Researcher: The target is a nuclear transport factor 2 family protein.

Target sequence: MSQSNVDLLKAFSQALNDHDIDKVMSMMTDDCVFHAIAGPDLMGKTFTGQDEVRQALEGAWKNAPDAQWVDGEHYAVEDHGFSETTYKGTTTDGARSEARMIDAFTFRDGKIAVKNAFRKNRPAIS

Starting minibinder: MNKVIKLDLEEYGKEMEGYTLFLIPTENAVYLYAEDKDGLARLYEIEGYVGLDSEDLEEIKDEIKKAVKELKEEIKKYDEEEEEEN

The predicted pose of the binder on its target:
Amino acid sequence: MSQSNVDLLKAFSQALNDHDIDKVMSMMTDDCVFHAIAGPDLMGKTFTGQDEVRQALEGAWKNAPDAQWVDGEHYAVEDHGFSETTYKGTTTDGARSEARMIDAFTFRDGKIAVKNAFRKNRPAIS
Amino acid sequence: MNKVIKLDLEEYGKEMEGYTLFLIPTENAVYLYAEDKDGLARLYEIEGYVGLDSEDLEEIKDEIKKAVKELKEEIKKYDEEEEEEN
């Protein structure tokens, strides 16, 4: 159970790095929730359901076409999972970001039901 | 060796009643993650540690309790701001 969820996180991380939206969404539940790293609420901006989450992730890649989550460590216990990665990306206006982050996950029926992202708050890198 | 540990609230304090607590030791840091029944979550980094064996949990216990107290303070601050409509 825990190892199969760790394998799911590894595949999900690879799909994110491949910018493969169809593969990413196939690993998420129909009623999935994504909490972005920023937004007006405590949890950042929240996207709910396949369509909203798809658009949010596609938007993130469009804003930073080179976005990558590298050096991932993946863990799971019961119905929760965690990935620690280094985010690297350059926004289309040239701002470079490199920051450590954690994604917290909830699993249901062998898929990701919630992805909750936390990233170190850093100024853009020169 | 590193693995995520779900913390026992009886041991780490009833001040986090209604939350599920996870300790996340990684090769880069040790984190405390707290999630309430509605899915609102907080993340805290326990400074001074990089990864833990299961035997090390007793060693870091006081630091975990300190982090729980800090998270409680953050939650209280947030709840007060929500009552004020911000």
């Amino acid at each position: 159970m825990s190892q199969s969820n760790v394998d799911l996180l590894k595949a999900f991380s690879q799909a994110l790095n491949d910018h493969d939206i169809d593969k990413v969404m196939s690993m998420m539940t129909d009623d999935c929730v994504f909490h972005a790293i920023a937004g007006p609420d405590l949890m950042g901006k929240t996207f709910t359901g396949q369509d909203e989450v798809r658009q949010a992730l596609e938007g993130a890649w469009k804003n930073a076409p080179d976005a990558q989550w590298v050096d991932g460590e993946h863990y799971a216990v019961e119905d929760h999972g965690f990935s620690e990665t280094t985010y690297k990306g350059t926004t289309t206006d040239g701002a470079r970001s490199e920051a450590r982050m954690i994604d917290a996950f909830t699993f249901r029926d062998g898929k990701i039901a919630v992805k909750n992202a936390f990233r170190k708050n850093r100024p853009a890198i020169s | 060796m590193n693995k995520v540990i779900k913390l026992d609230l009886e041991e780490y304090g009833k001040e986090m009643e209604g939350y599920t607590l996870f300790l996340i030791p990684t090769e880069n840091a040790v984190y405390l993650y707290a999630e309430d029944k509605d899915g609102l979550a907080r993340l805290y980094e326990i400074e001074g540690y990089v990864g833990l064996d299961s035997e090390d949990l007793e060693e870091i216990k006081d630091e975990i309790k300190k982090a729980v107290k800090e998270l409680k303070e953050e939650i209280k601050k947030y709840d007060e701001e929500e009552e004020e409509e911000n």

Where does the binder sit?

Modeller: Against target strands bearing Tyr75, Val77, Phe82, Ile102 and Phe118, alongside polar Glu73, His80, Glu84 and Arg100. Target loops add Leu42, Met43, Glu78 and Lys120. All structures and outcomes here come from computational prediction of the interface, not from measurement.

Researcher: What do E35Q and R42K do, in the binder's second and third strands?

Modeller: Predicted binding is reduced. Binder Glu35 hydrogen-bonds to target His80, which glutamine only grazes, and lysine loses Arg42's contact with target Leu42. These losses may outweigh the contacts gained elsewhere.

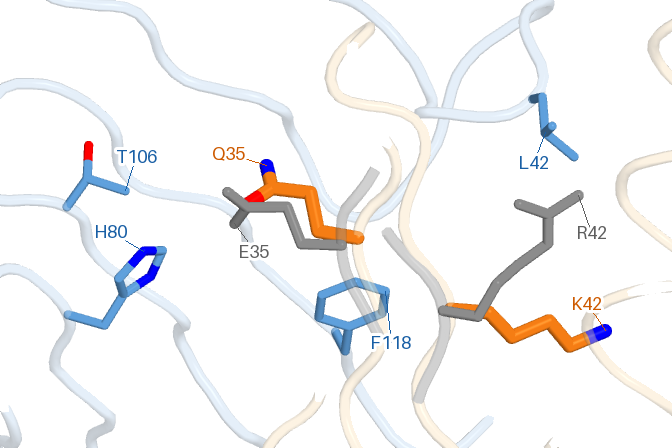
E35Q and R42K near target Leu42 and His80, with old side chains gray, new ones orange and target residues blue. In every panel, a dashed line is a polar contact in that particular model; the text goes by what most predictions agree on, which may be fewer bonds.

Researcher: And E27G, in a loop, with L43I in the third strand?

Modeller: Predicted binding is improved, so this becomes the working design. Glycine keeps the backbone hydrogen bond to target Glu73 while removing a negative charge beside it. Ile43 retains leucine's contact with target Phe118 and adds Ile102, which binder Ile24 now reaches too. Less repulsion and fuller packing could both contribute.

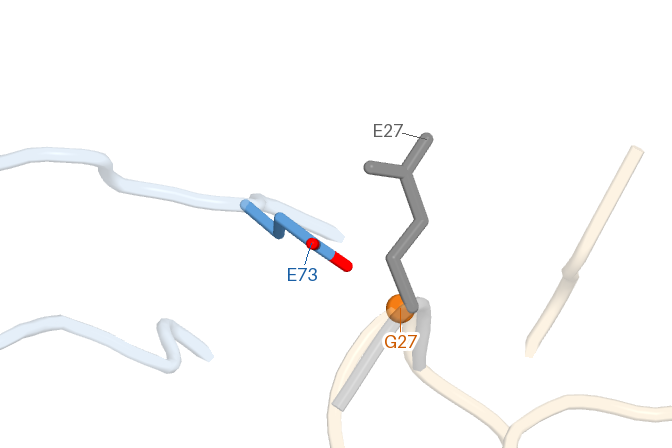
E27G beside target Glu73.

Researcher: What about loop mutation A29M with L40A and R42A?

Modeller: This variant is predicted to bind more weakly. Binder Leu40 rests against target Leu42 and Met43, whereas alanine hardly reaches them, probably leaving that hydrophobic patch less covered. Positions 29 and 42 make marginal contact before and after.

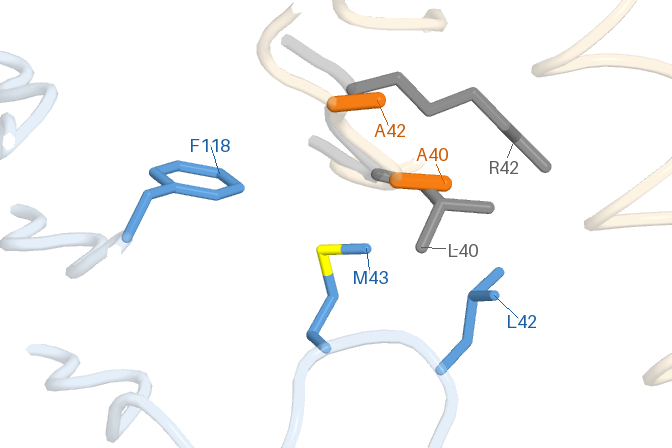
L40A and R42A near target Leu42, Met43 and Phe118.

Researcher: How does I24R, in the first strand, fare with L40V?

Modeller: Predicted affinity is far lower, and no reliable pose emerges. Binder Ile24 lies against target Phe82 and Ile102, a nonpolar setting where burying a charge would plausibly be costly.

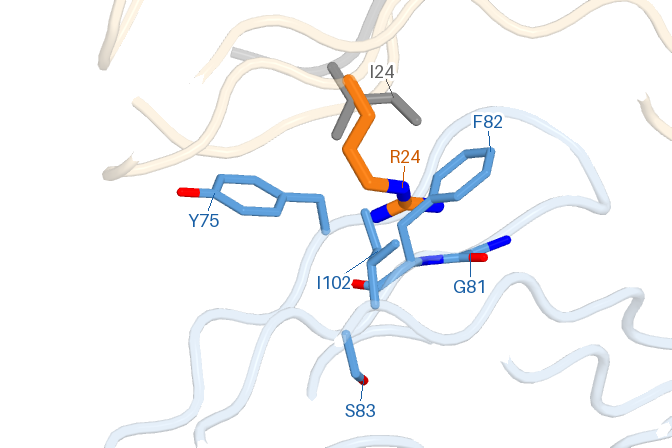
I24R, with the variant laid onto the earlier pose, near target Phe82 and Ile102.

Researcher: And I24M, E35H and E45N?

Modeller: The combination is computed to be strongly unfavorable, with the binder's placement uncertain. It disturbs Ile24's packing, Glu35's bond to target His80 and third-strand Glu45's salt bridge to target Lys120. Their separate costs are unknown.

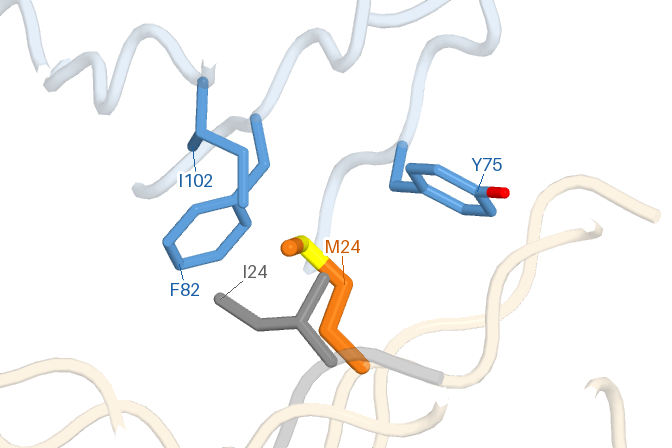
I24M near target Tyr75, Phe82 and Ile102.

Researcher: What happens with I24W and the helix mutation Y78Q?

Modeller: Predicted binding is greatly reduced. Tryptophan touches more of the target than isoleucine, but the binder's adjacent loop loses contacts with target Tyr75, Glu73 and Arg100, suggesting that the bulky ring displaces it. Gln78 keeps tyrosine's contact with target Leu42.

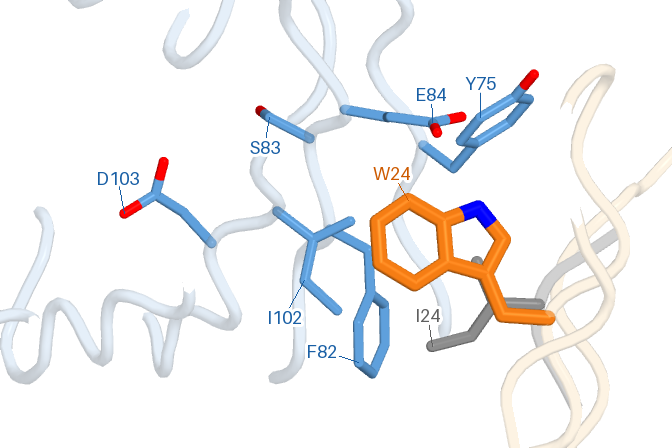
I24W among target Tyr75, Phe82, Glu84 and Ile102.

Researcher: What about V4L and N28L, both in loops?

Modeller: They are predicted to diminish binding sharply. Binder Asn28 hydrogen-bonds to target Glu84 and, through its backbone, to Arg100. Leucine, lacking a polar side chain, holds neither. Leu4 keeps valine's contacts with target Tyr75, Val77 and Phe82 and adds Ala76.

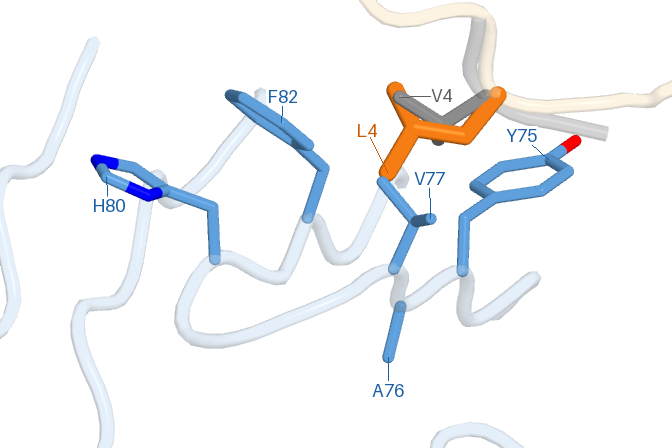
V4L beside target Tyr75, Ala76, Val77 and Phe82.

Researcher: And N28Q with third-strand A41L?

Modeller: Predicted affinity falls a long way. Gln28 still touches target Glu84 and Arg100 but loses both hydrogen bonds, perhaps because its amide sits one carbon farther out. Leu41 makes firmer contact than alanine with target Met43 and Asn116, though its own effect is unknown.

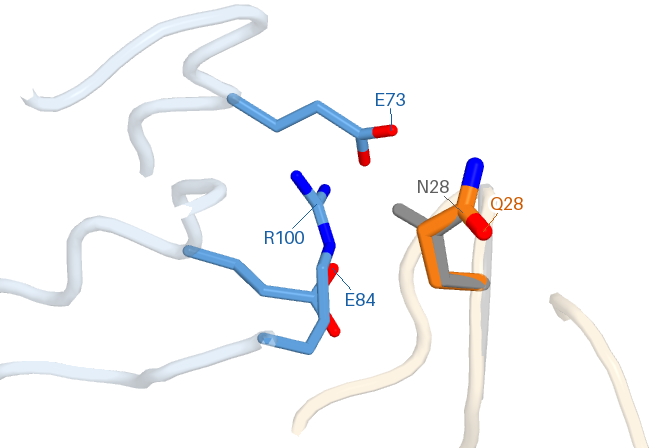
N28Q near target Glu84 and Arg100.

Researcher: What if V4L accompanies first-strand F22W?

Modeller: Much weaker binding is predicted. Binder Phe22 nestles against target Val77, His80 and Phe82, while tryptophan retains only Val77, suggesting a poor fit. Leu4 again adds target Ala76, but it appears in two poor variants and may share responsibility.

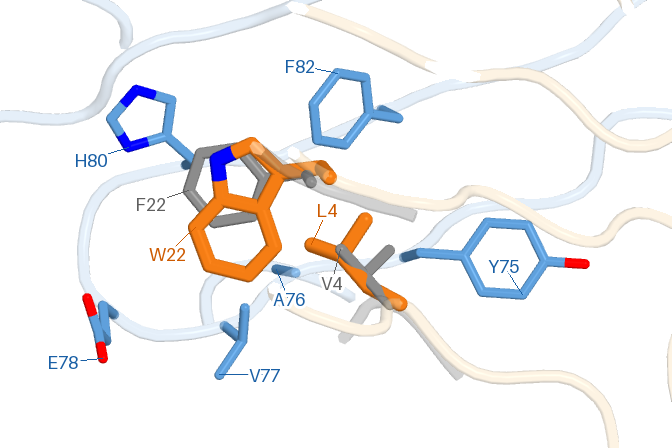
V4L and F22W near target Val77, His80 and Phe82.

Researcher: How about N28E, Y33T and I43S?

Modeller: These are computed to be highly unfavorable, leaving no trustworthy pose. Glu28 would bring a like charge toward target Glu84. Small polar residues also replace second-strand Tyr33, which covers target Phe82, Ala104 and Phe118, and Ile43, probably stripping away hydrophobic contact.

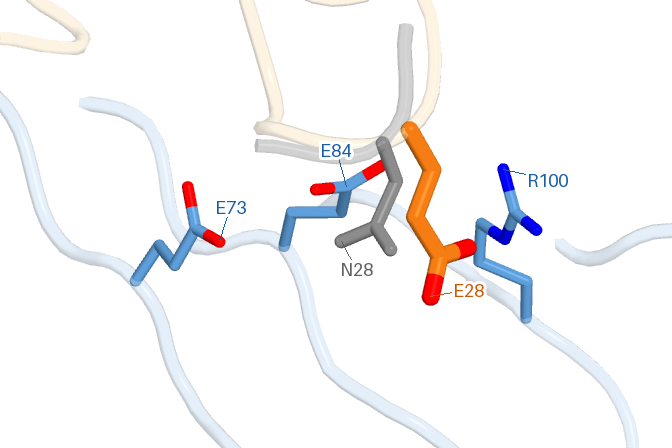
N28E, with the variant laid onto the earlier pose, near target Glu84 and Arg100.

Researcher: And N28D, Y31F and Y33L?

Modeller: Predicted binding drops steeply, and the docking is uncertain. Binder Asn28 and second-strand Tyr31 both hydrogen-bond to target Glu84. Aspartate and phenylalanine lack their donor groups, a plausible cause, although Tyr33's ring disappears too.

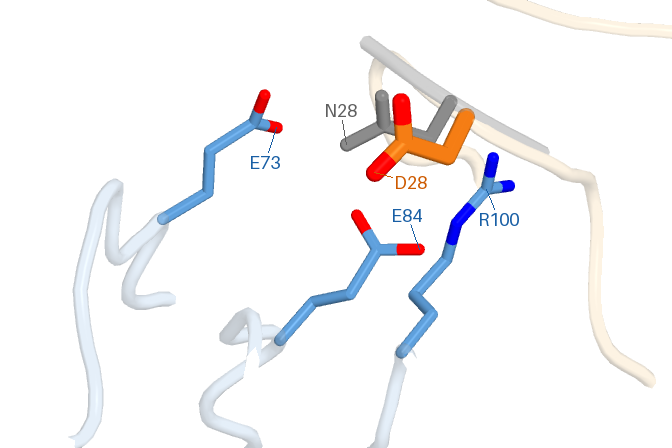
N28D, with the variant laid onto the earlier pose, near target Glu84 and Arg100.

Researcher: What do A29S, L40V and R42L do?

Modeller: They are predicted to boost binding and join the working design. Binder Leu42 settles against target Leu42, which arginine only skims in the preceding design. Val40 keeps target Met43 but gives up Leu42, and Ser29 stays peripheral. Binder Tyr33 gains target His80, while Tyr78 gains target Asp41 and a hydrogen bond to target Leu42's backbone. No mutation earns sole credit, but valine's acceptability here points to I24R as the earlier problem.

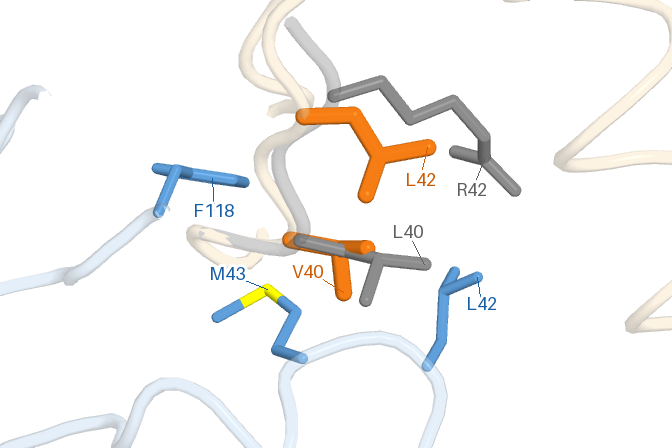
L40V and R42L beside target Leu42 and Met43.

Researcher: And V40I with L42D?

Modeller: Predicted binding is essentially unchanged, so the working design stays. Contacts with target Met43 and Leu42 fade, while binder Asn2 gains target Tyr75 and Tyr33 trades target His80 for Phe118. These shifts may compensate, and the leucine pairing appears dispensable.

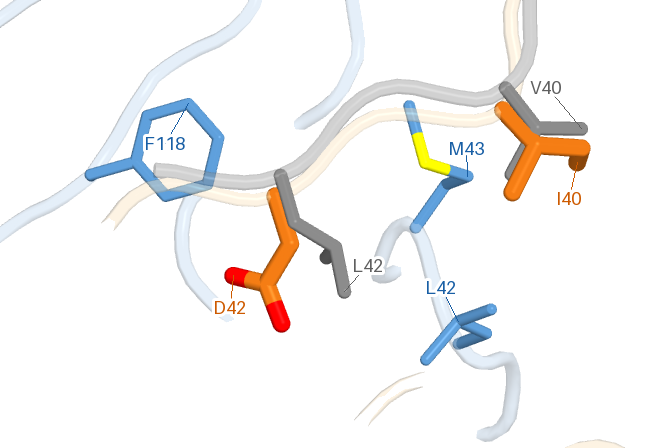
V40I and L42D near target Leu42, Met43 and Phe118.

Researcher: What about loop mutation T26Y with Y31I?

Modeller: The variant is predicted to bind far more weakly. Binder Thr26 and Tyr31 both hydrogen-bond to target Glu84. Tyr26 instead bonds to target Arg100's backbone, Ile31 makes no lasting contact, and Asn28 loses Glu84 too. Gly27's backbone switches from target Glu73 to Glu84, apparently a poor substitute for that network.

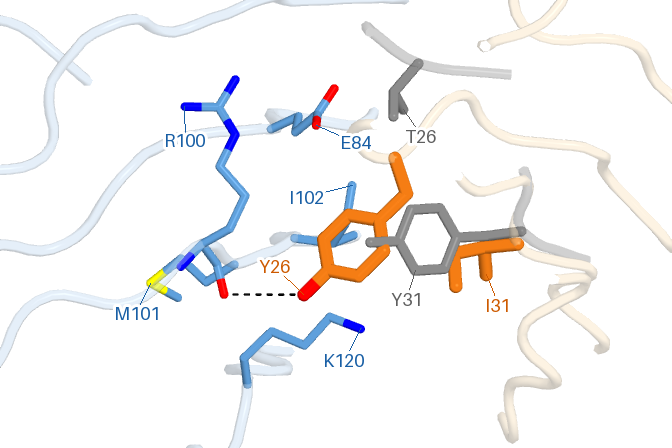
T26Y and Y31I, with the old binder laid onto the new pose, near target Glu84, Arg100 and Ile102.

Researcher: And F22Y with third-strand Y44L and E45D?

Modeller: Predicted affinity is lower. Tyr22 keeps phenylalanine's contacts and adds a hydrogen bond to target Glu78, Asp45 preserves the salt bridge, and neither residue at 44 engages the target. Those contacts don't explain the decline, though binder Tyr78 loses target Asp41 and its bond to target Leu42's backbone.

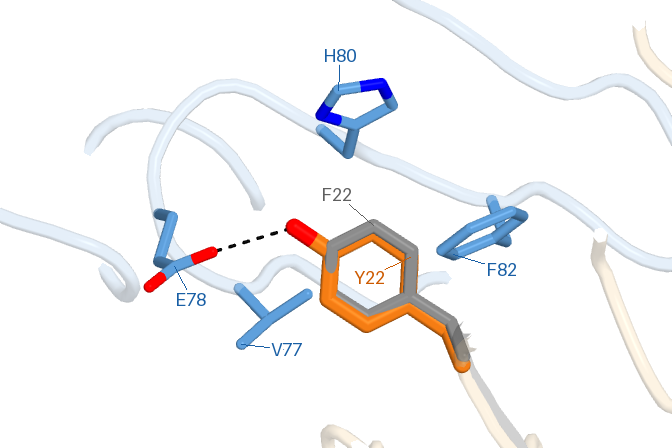
F22Y beside target Val77, Glu78, His80 and Phe82.

Researcher: How do Y33L and L42Y fare?

Modeller: Predicted binding is markedly reduced. Leu33 loses target His80 and only brushes Phe82 and Ala104, suggesting that this surface suits a broad ring. Tyr42 still meets target Leu42, but binder Tyr78 loses the same two interactions.

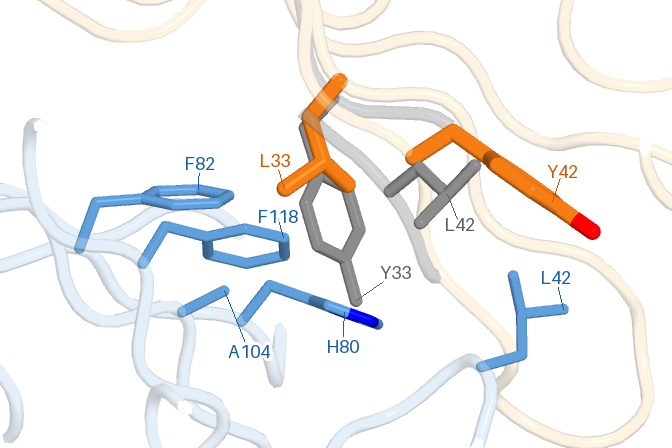
Y33L and L42Y near target Leu42, His80, Phe82 and Ala104.

Researcher: Which design is best overall?

Modeller: The one carrying E27G, A29S, L40V, R42L and L43I, predicted to bind far more tightly than the start.

Final sequence: MNKVIKLDLEEYGKEMEGYTLFLIPTGNSVYLYAEDKDGVALIYEIEGYVGLDSEDLEEIKDEIKKAVKELKEEIKKYDEEEEEEN

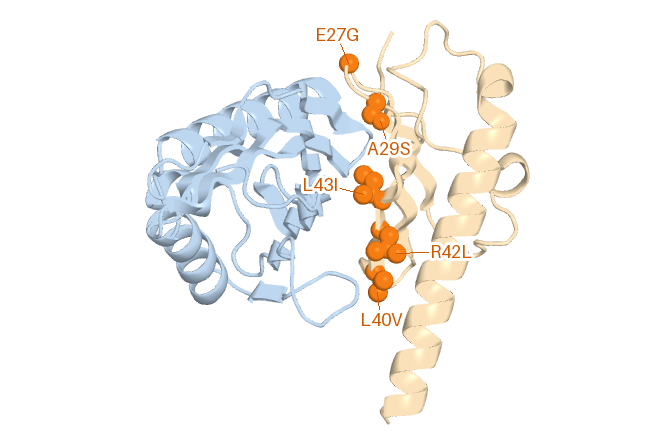
The final complex, with the target pale blue, the binder pale orange and side chains that differ from the start as orange spheres.

Researcher: What does this target want from a binder?

Modeller: With the caution that mutations come in groups, the predictions favor compact hydrophobic side chains at binder positions 4, 24 and 43 and aromatic Phe22 and Tyr33, together covering target Val77, Phe82, Ile102 and Phe118. They favor hydrogen-bond donors Thr26, Asn28 and Tyr31 around target Glu84, Glu35 facing His80, and an acid at 45 facing Lys120. At the target's Leu42 loop they favor Val40 and Tyr78, with some latitude at 42. They disfavor acids facing target Glu73 or Glu84, tryptophan at 22, charge or extra bulk at 24, and trading the Glu84 hydrogen bonds for more contact area.